Our target is a Pseudomonas protein containing a DUF2190 domain, and the sequence we work with may be just one domain of it. The site is a patch of short strands and loops, rich in glycine, alanine and valine, so much of what it offers a binder is small nonpolar surface and exposed backbone.

Here is the target: MATNYVSTGETTTLPAPTGGSVAGSPQVINDLAVMPLQSGSKGTLIVYRTGGNWSVPADAALKAGMKASVKAGALVLAGTADSAPYGKLLTDSVGGYAEVLIVQ

And here is our starting binder, an antibody Fv: VH: EVQLVESGGGLVQPGGSLRLSCAASGFTISYYYIHWVRQAPGKGLEWVASIFQSAGFTYYADSVKGRFTISADTSKNTAYLQMNSLRAEDTAVYYCARPNGRPRLEYWGQGTLVTVSS VL: DIQMTQSPSSLSASVGDRVTITCRASQSIGNYLAWYQQKPGKAPKLLIYSASSLQSGVPSRFSGSRSGTDFTLTISSLQPEDFATYYCQQVYSNPWTFGQGTKVEIK

The predicted pose of the binder on its target:
Amino acid sequence: MATNYVSTGETTTLPAPTGGSVAGSPQVINDLAVMPLQSGSKGTLIVYRTGGNWSVPADAALKAGMKASVKAGALVLAGTADSAPYGKLLTDSVGGYAEVLIVQ
Amino acid sequence: EVQLVESGGGLVQPGGSLRLSCAASGFTISYYYIHWVRQAPGKGLEWVASIFQSAGFTYYADSVKGRFTISADTSKNTAYLQMNSLRAEDTAVYYCARPNGRPRLEYWGQGTLVTVSS
Amino acid sequence: DIQMTQSPSSLSASVGDRVTITCRASQSIGNYLAWYQQKPGKAPKLLIYSASSLQSGVPSRFSGSRSGTDFTLTISSLQPEDFATYYCQQVYSNPWTFGQGTKVEIK
């Protein structure tokens, strides 16, 4: 019998990293792809989502089904310098935004 | 509270240059698109340009490409519209505006008037 | 470029009237359409986004709908503060074009 269940892991509370967090802006903390639910400076306890589909700023070249990385609060092509893997697109980039599914 | 305040409008001769500023407060501009929209006197709205500074995304209307440059300075929390080779048809109130996570212009400044006339 | 054709260009109405404004896109834009209200000397104010979603703080008498490339803004019972110019905007592709506006005037 597994007796070590804690939670679904759909949310987590962590101190915001260096540079802080901005509510609604995609972010990677170490290797964890997250969506901050609040804004706060470094050290502020923030509730993050670890999954879900989110509308975020996105490079115009991104298409539905592509993997995407995040750089400075926006989705960019995987492999872009200074970016981290974030998830996969559920839509094309339209109007400068795309819907992204967070994929760990 | 999210606020946008435009400045730098004025009277300029055709062929001249002007730089508009959009000072932001209540948010960090590098994590949001900032848009410029203009309105000629008695006329409708025209989208001009947008920037998402931190990722280097910039977009321009065809009517201003090559003449206008949108930029931002994160340290001053301010976006700019550098307008060169100004023409009479550039006469308008210039607004800056910000979306909120989706493509729609939720927050607007009060605008700054640019008049291009001899 | 996507052209947005608004009609009518102006209308006169009385308080309590139902007002309908239409906007037609020159091509398919899905639900990537917003409606704005603008009063003289003021910046535009967002009313409706995604064709039919009501912006926070906007009265429920405002509604939006879509049928193909035709979009409608409806004011169910016009109030004195609703006399203004209304604009649609497509946000599907660059350039993000506006309709020419519809002025709603007191009768």

Every structure and every effect on binding that follows is a computer prediction, with nothing measured. Numbering runs sequentially along each chain rather than by an antibody scheme. Residues marked heavy or light are the antibody's, and the rest are the target's. Each design is made from, and compared with, the best one so far, which we call the parent.

We begin in CDR-H2 with heavy S54G, replacing a serine that hydrogen bonds to the backbone of A72. The modelled interaction gets stronger. Glycine gives up that bond and only grazes A72, so the contacts don't explain the gain; perhaps the loop benefits from a more flexible backbone. This becomes the parent.

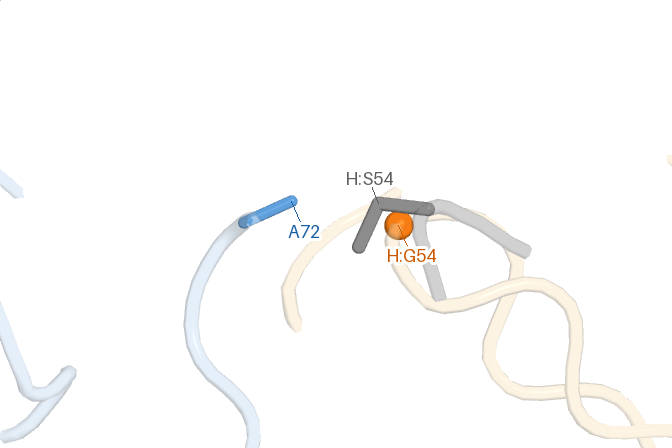
Heavy S54G beside A72, with the old side chain in gray, the new one in orange and target residues in blue. In every panel, a dashed line is a polar contact in that particular model; the discussion ignores those that don't recur across predictions.

Next come heavy Y33W, F57H and Y59W. Heavy Y33 rests against P57, G96 and Y97 and bonds to the G96 backbone, heavy F57 covers A58, D59 and A74, and heavy Y59 brushes A60. Predicted affinity is far lower. Heavy W33 keeps its bond but loses P57, and the histidine holds only D59. Heavy W59 reaches G95 and G96, while light Y92 loses its backbone bond to G95. Lost nonpolar contact and crowding of the glycine loop could both contribute.

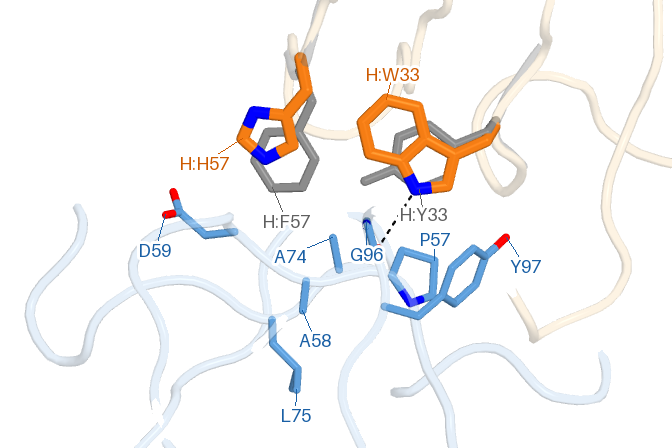
Heavy Y33W and F57H, with P57, A58, D59, A74, G96 and Y97.

Now we combine heavy Y33F, F52Y and P103L. Heavy Y33 is the tyrosine bonded to G96, heavy F52 lies against P57, G73 and A74, and heavy P103 sits on Y97. The modelled interface deteriorates. Heavy Y52 adds hydrogen bonds to the A72 and G73 backbone, but heavy F33, lacking a hydroxyl, loses the G96 bond along with P57. The leucine leaves Y97, and CDR-H3 lets go of S55. Those losses probably outweigh the new bonds.

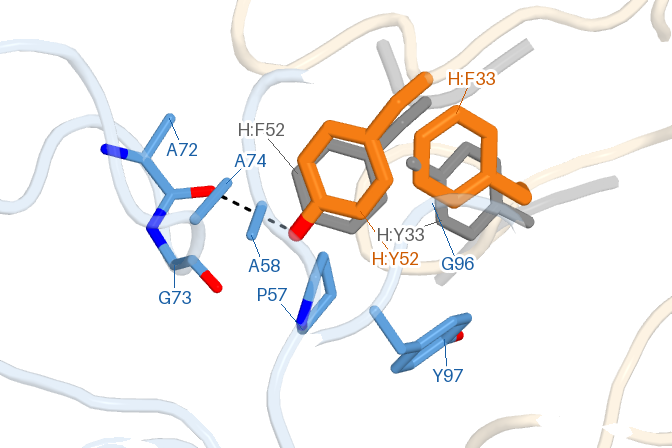
Heavy F52Y and Y33F, with P57, A72, G73, A74, G96 and Y97.

Heavy F52Y returns, this time with heavy T28P and G101H. The phenylalanine contacts P57, G73 and A74, the threonine has no lasting contact, and the glycine bonds to S55 through its backbone. This combination is predicted to boost binding. Heavy Y52 again bonds to A72 and G73, and heavy P28 meets V22. Heavy H101 keeps the S55 bond, lies along G24 and S25, and bonds to A23 and S25. Each adds contact, so we can't single one out. All three go into the new parent.

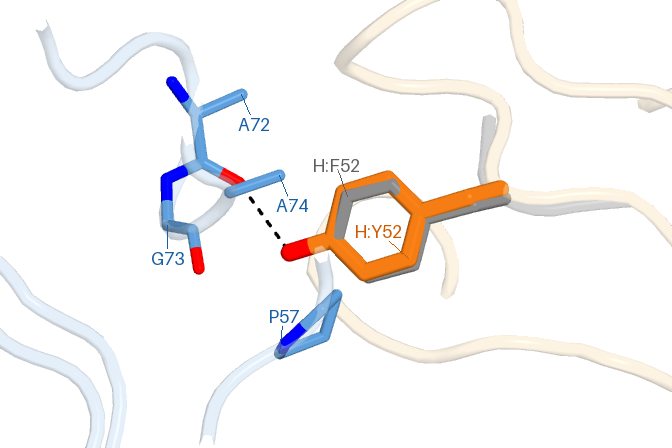
Heavy F52Y, with P57, A72, G73 and A74.

Consider heavy Y32W and P99Q with light Y92M. Heavy Y32 leans on V22, heavy P99 skims Y97, and light Y92 touches V94 and shares a backbone bond with G95. The modelled interaction gets weaker. The methionine preserves its position's contacts and the glutamine bonds to G95, but the tryptophan comes off V22, as does heavy Y31. Despite new bonds to A58 and A60, the grip on P57 and G73 also loosens, suggesting a shift that costs more than it gains.

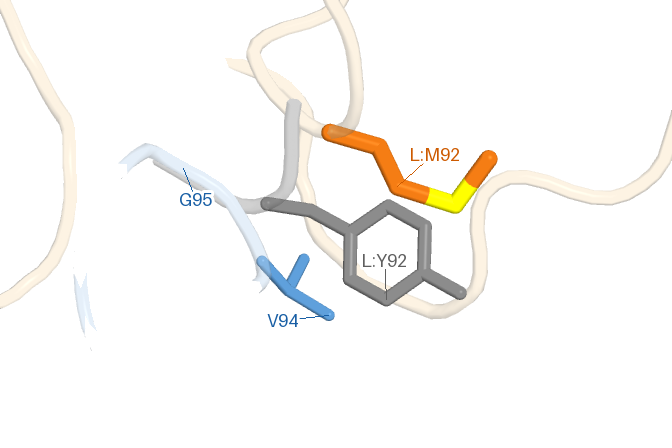
Light Y92M, with V94 and G95.

The next design carries heavy F57I and R102F with light N94T. In this parent, heavy F57 spans A58, D59, A74 and V76, heavy R102 rests on S55, and light N94 just reaches G95. The set is predicted to be strongly deleterious. Heavy F102 still meets S55, the threonine falls out of contact, and the isoleucine only brushes A58 and D59. Plausibly, a short branched chain can't cover what a flat ring does.

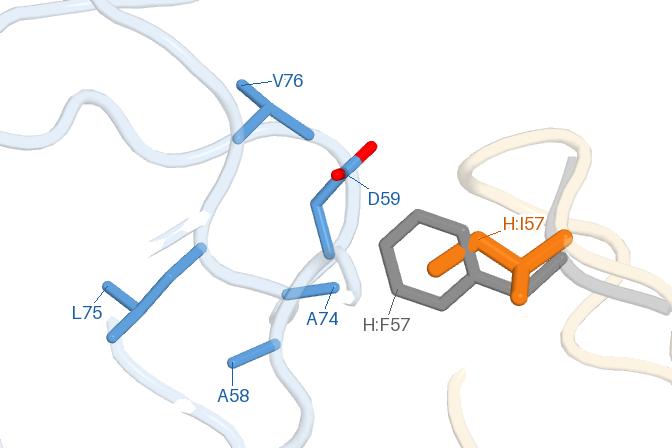
Heavy F57I, with A58, D59, A74 and V76.

Then we have heavy G54S and F57V with light S93I. The glycine grazes K71 and A72, the phenylalanine covers the patch from A58 to V76, and the serine is marginally in touch with G95. Here the modelled interface deteriorates sharply. The restored serine contacts A72, but neither the valine nor the isoleucine engages the target, and heavy Y33 loses P57 and its G96 bond. Removing the ring is a likely cause, though this design also undoes our first gain.

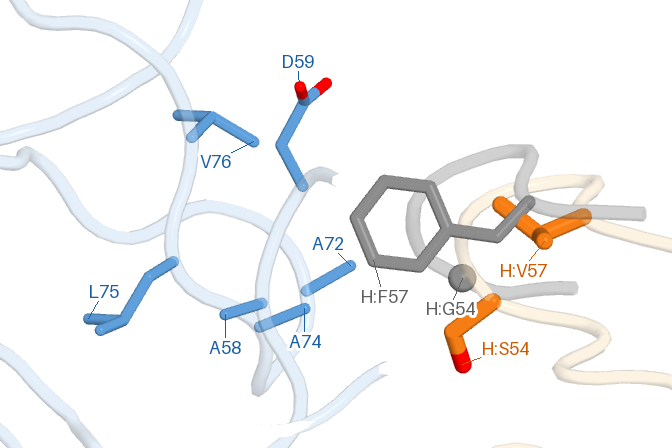
Heavy F57V and G54S, with A58, D59, A72, A74 and V76.

What about heavy Y31N and N100Y with light Y92A? Heavy Y31 lies across V22, A72 and G73, heavy N100 skims Y97, and light Y92 contacts V94 and G95. Predicted affinity is lower. Heavy N31 bonds to S25 and A72, and heavy Y100 to A23. Light A92 retains the backbone bond to G95 but loses V94. Apparently the new hydrogen bonds don't repay the loss of aromatic cover over the valines.

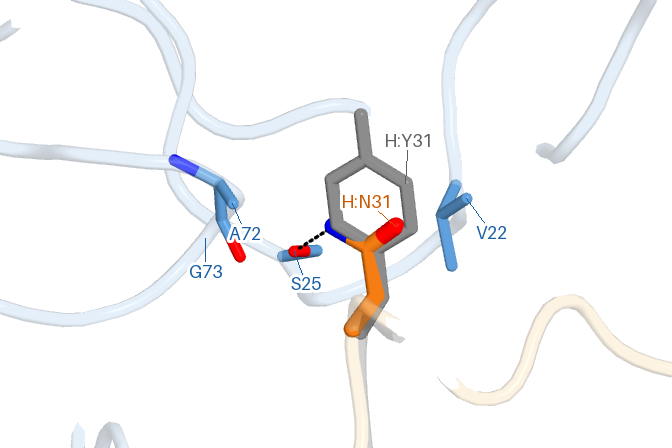
Heavy Y31N, with V22, S25, A72 and G73.

Light S93T alone changes a CDR-L3 serine that grazes G95. It is predicted to be neutral, and we keep the parent. Threonine makes the same faint contact, so its extra methyl group seems to find nothing useful.

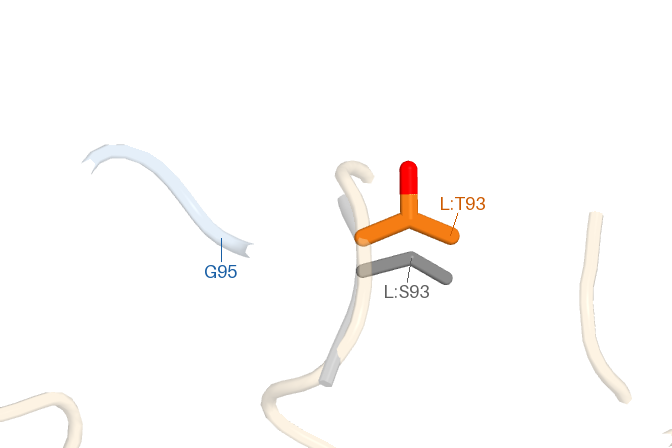
Light S93T, with G95.

Heavy H101F replaces the histidine that follows the A23 to S25 loop and bonds to S55. Predicted affinity is about the same, so histidine stays. Phenylalanine loses the bonds to A23 and S25, but keeps the backbone bond to S55 and lies against G24, S25 and P57. This suggests that a ring filling the space serves about equally well with or without polar atoms.

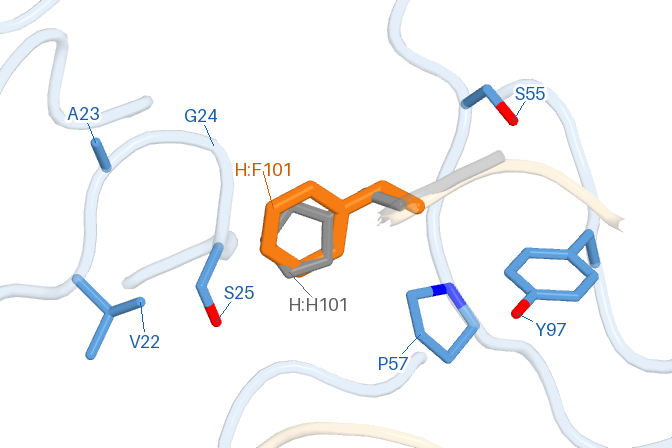
Heavy H101F, with A23, G24, S25, S55 and P57.

With light S93D, we put a charge on that position at the edge of G95. The modelled interaction is essentially unchanged, and the parent stands. Aspartate touches V94 and bonds to the G95 backbone, while heavy H101 loses its S55 bond. These changes may cancel, or the bond may merely repay the cost of taking water away from a carboxylate.

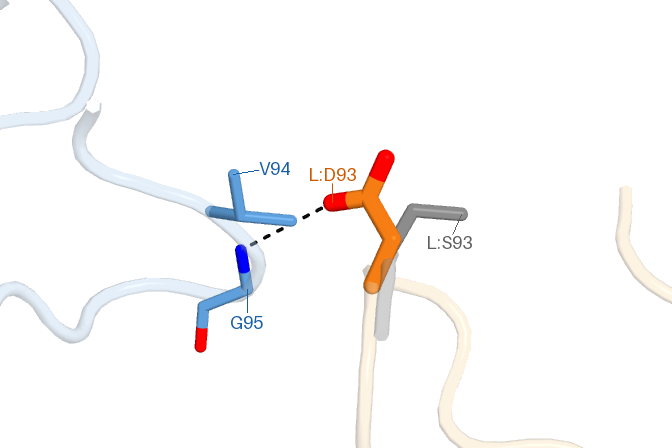
Light S93D, with V94 and G95.

Now take heavy A55V and F57H with light N94S. The alanine sits just within reach of K71, A74 and V76, next to the patch covered by heavy F57, and the asparagine brushes G95. Together they are predicted to diminish binding. The valine meets K71, the serine makes no lasting contact, and histidine again holds only D59. Its smaller, more polar ring seems a poor match for alanine and valine surfaces.

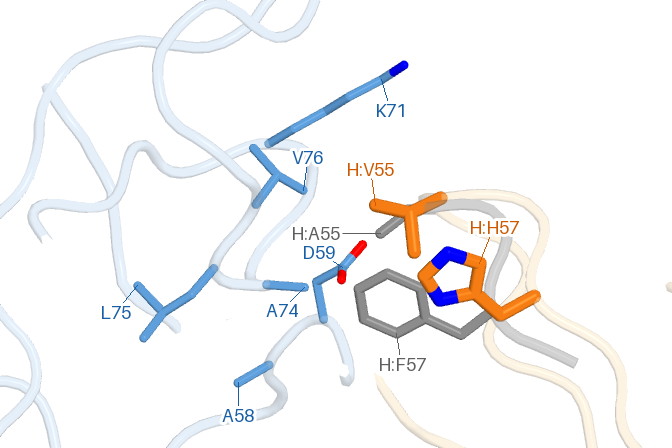
Heavy F57H and A55V, with A58, D59, K71, A74 and V76.

Here is heavy A55V by itself, enlarging that alanine near K71, A74 and V76. Predicted affinity hardly moves, and we don't carry it forward. Valine settles against those residues, but heavy F57 loses A74, so one contact may simply replace another. That points to heavy F57H or light N94S as the source of the previous loss.

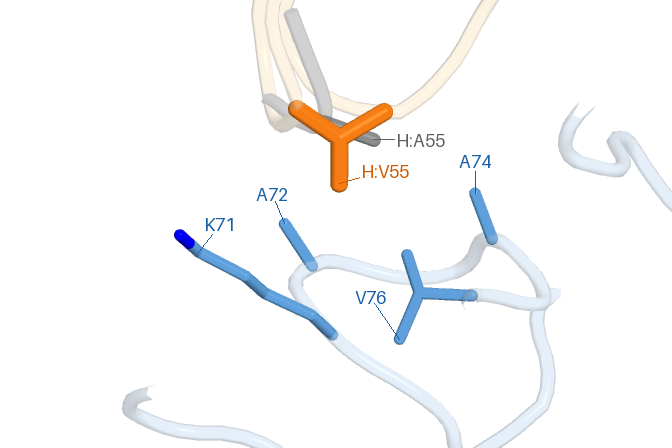
Heavy A55V, with K71, A72, A74 and V76.

Heavy Y52L swaps out the tyrosine that contacts P57 and A74 and bonds to A72 and G73. The modelled interaction gets weaker. Leucine retains only P57, and heavy F57 also slips off A74. With just one substitution, we have good reason to think that the tyrosine's reach, its hydroxyl or both matter here.

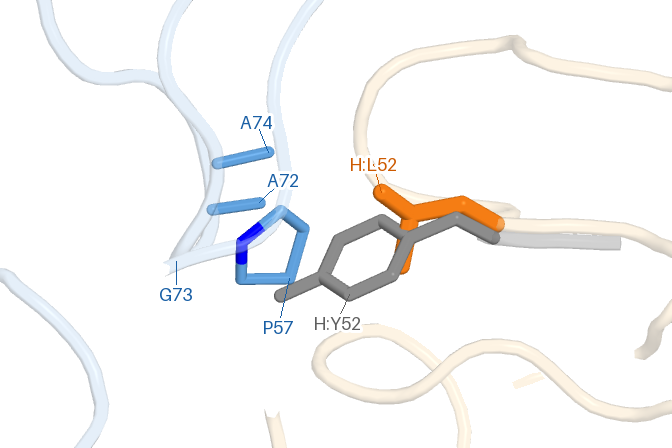
Heavy Y52L, with P57, A72, G73 and A74.

Heavy Y32M changes the CDR-H1 tyrosine resting on V22. This substitution is predicted to be deleterious. Methionine makes no stable contact, and heavy H101 loses its bond to S25. Tryptophan missed V22 too, so the position seems to need tyrosine's particular fit more than hydrophobic bulk.

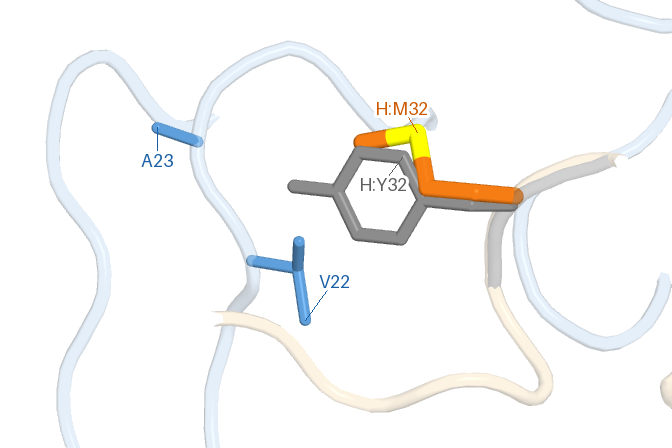
Heavy Y32M, with V22 and A23.

We turn to heavy S30G and R104Y with light P95V. The serine grazes A72, and neither the arginine nor the proline has a lasting target contact. The modelled interface improves, and all three are kept. The new residues engage the target no more than the old ones did, but light N94 and W96 now close on G95, with the tryptophan bonding to its backbone. Some contacts with S25, S55 and Y97 are lost. The gain is probably indirect, perhaps through a reshaped CDR-L3, and we can't assign it to one substitution.

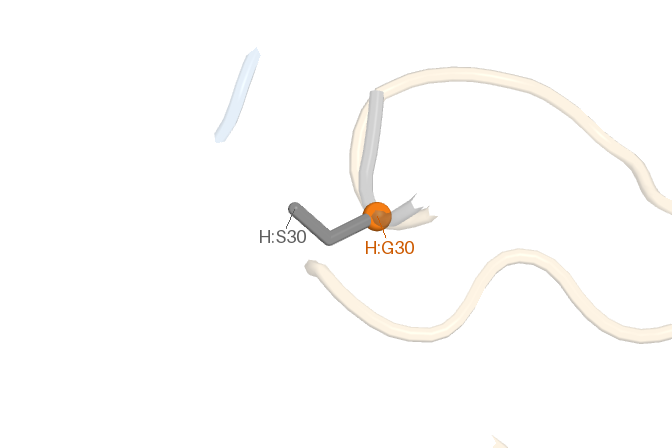
Heavy S30G, with no target residue near enough to be drawn.

That design is the best overall. It carries heavy T28P, S30G, F52Y, S54G, G101H and R104Y, plus light P95V. Its predicted affinity is far higher than at the start, and its interface is modelled with confidence.

Its sequence is: VH: EVQLVESGGGLVQPGGSLRLSCAASGFPIGYYYIHWVRQAPGKGLEWVASIYQGAGFTYYADSVKGRFTISADTSKNTAYLQMNSLRAEDTAVYYCARPNHRPYLEYWGQGTLVTVSS VL: DIQMTQSPSSLSASVGDRVTITCRASQSIGNYLAWYQQKPGKAPKLLIYSASSLQSGVPSRFSGSRSGTDFTLTISSLQPEDFATYYCQQVYSNVWTFGQGTKVEIK

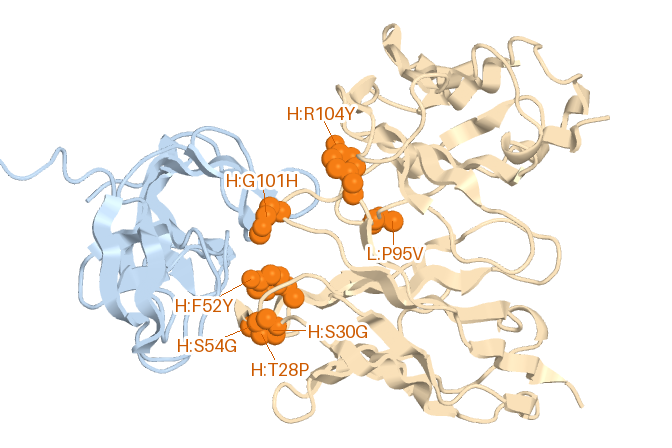
The whole final complex, with the target in pale blue, the binder in pale orange and side chains that differ from the start as orange spheres.

So what does this target want? The predictions favor aromatic rings spread over its small side chains, with hydrogen bonds to its exposed backbone. That means tyrosines at heavy 31 and 32 around V22, at heavy 33 against P57, G96 and Y97, and at heavy 52 reaching A72 and G73. It means phenylalanine at heavy 57 over A58, D59, A74 and V76, and histidine or phenylalanine at heavy 101. Heavy P103 holds Y97, while light Y32, Y92 and W96 hold V94 and G95. Glycine is preferred to serine at heavy 54, and heavy 55 and light 93 tolerate the changes tried.

The predictions argue against leucine at heavy 52 and methionine at heavy 32. Every design that replaces heavy Y33 or F57 also fares worse, though always with other substitutions present. Above all, they caution against giving up a well-seated ring for extra hydrogen bonds.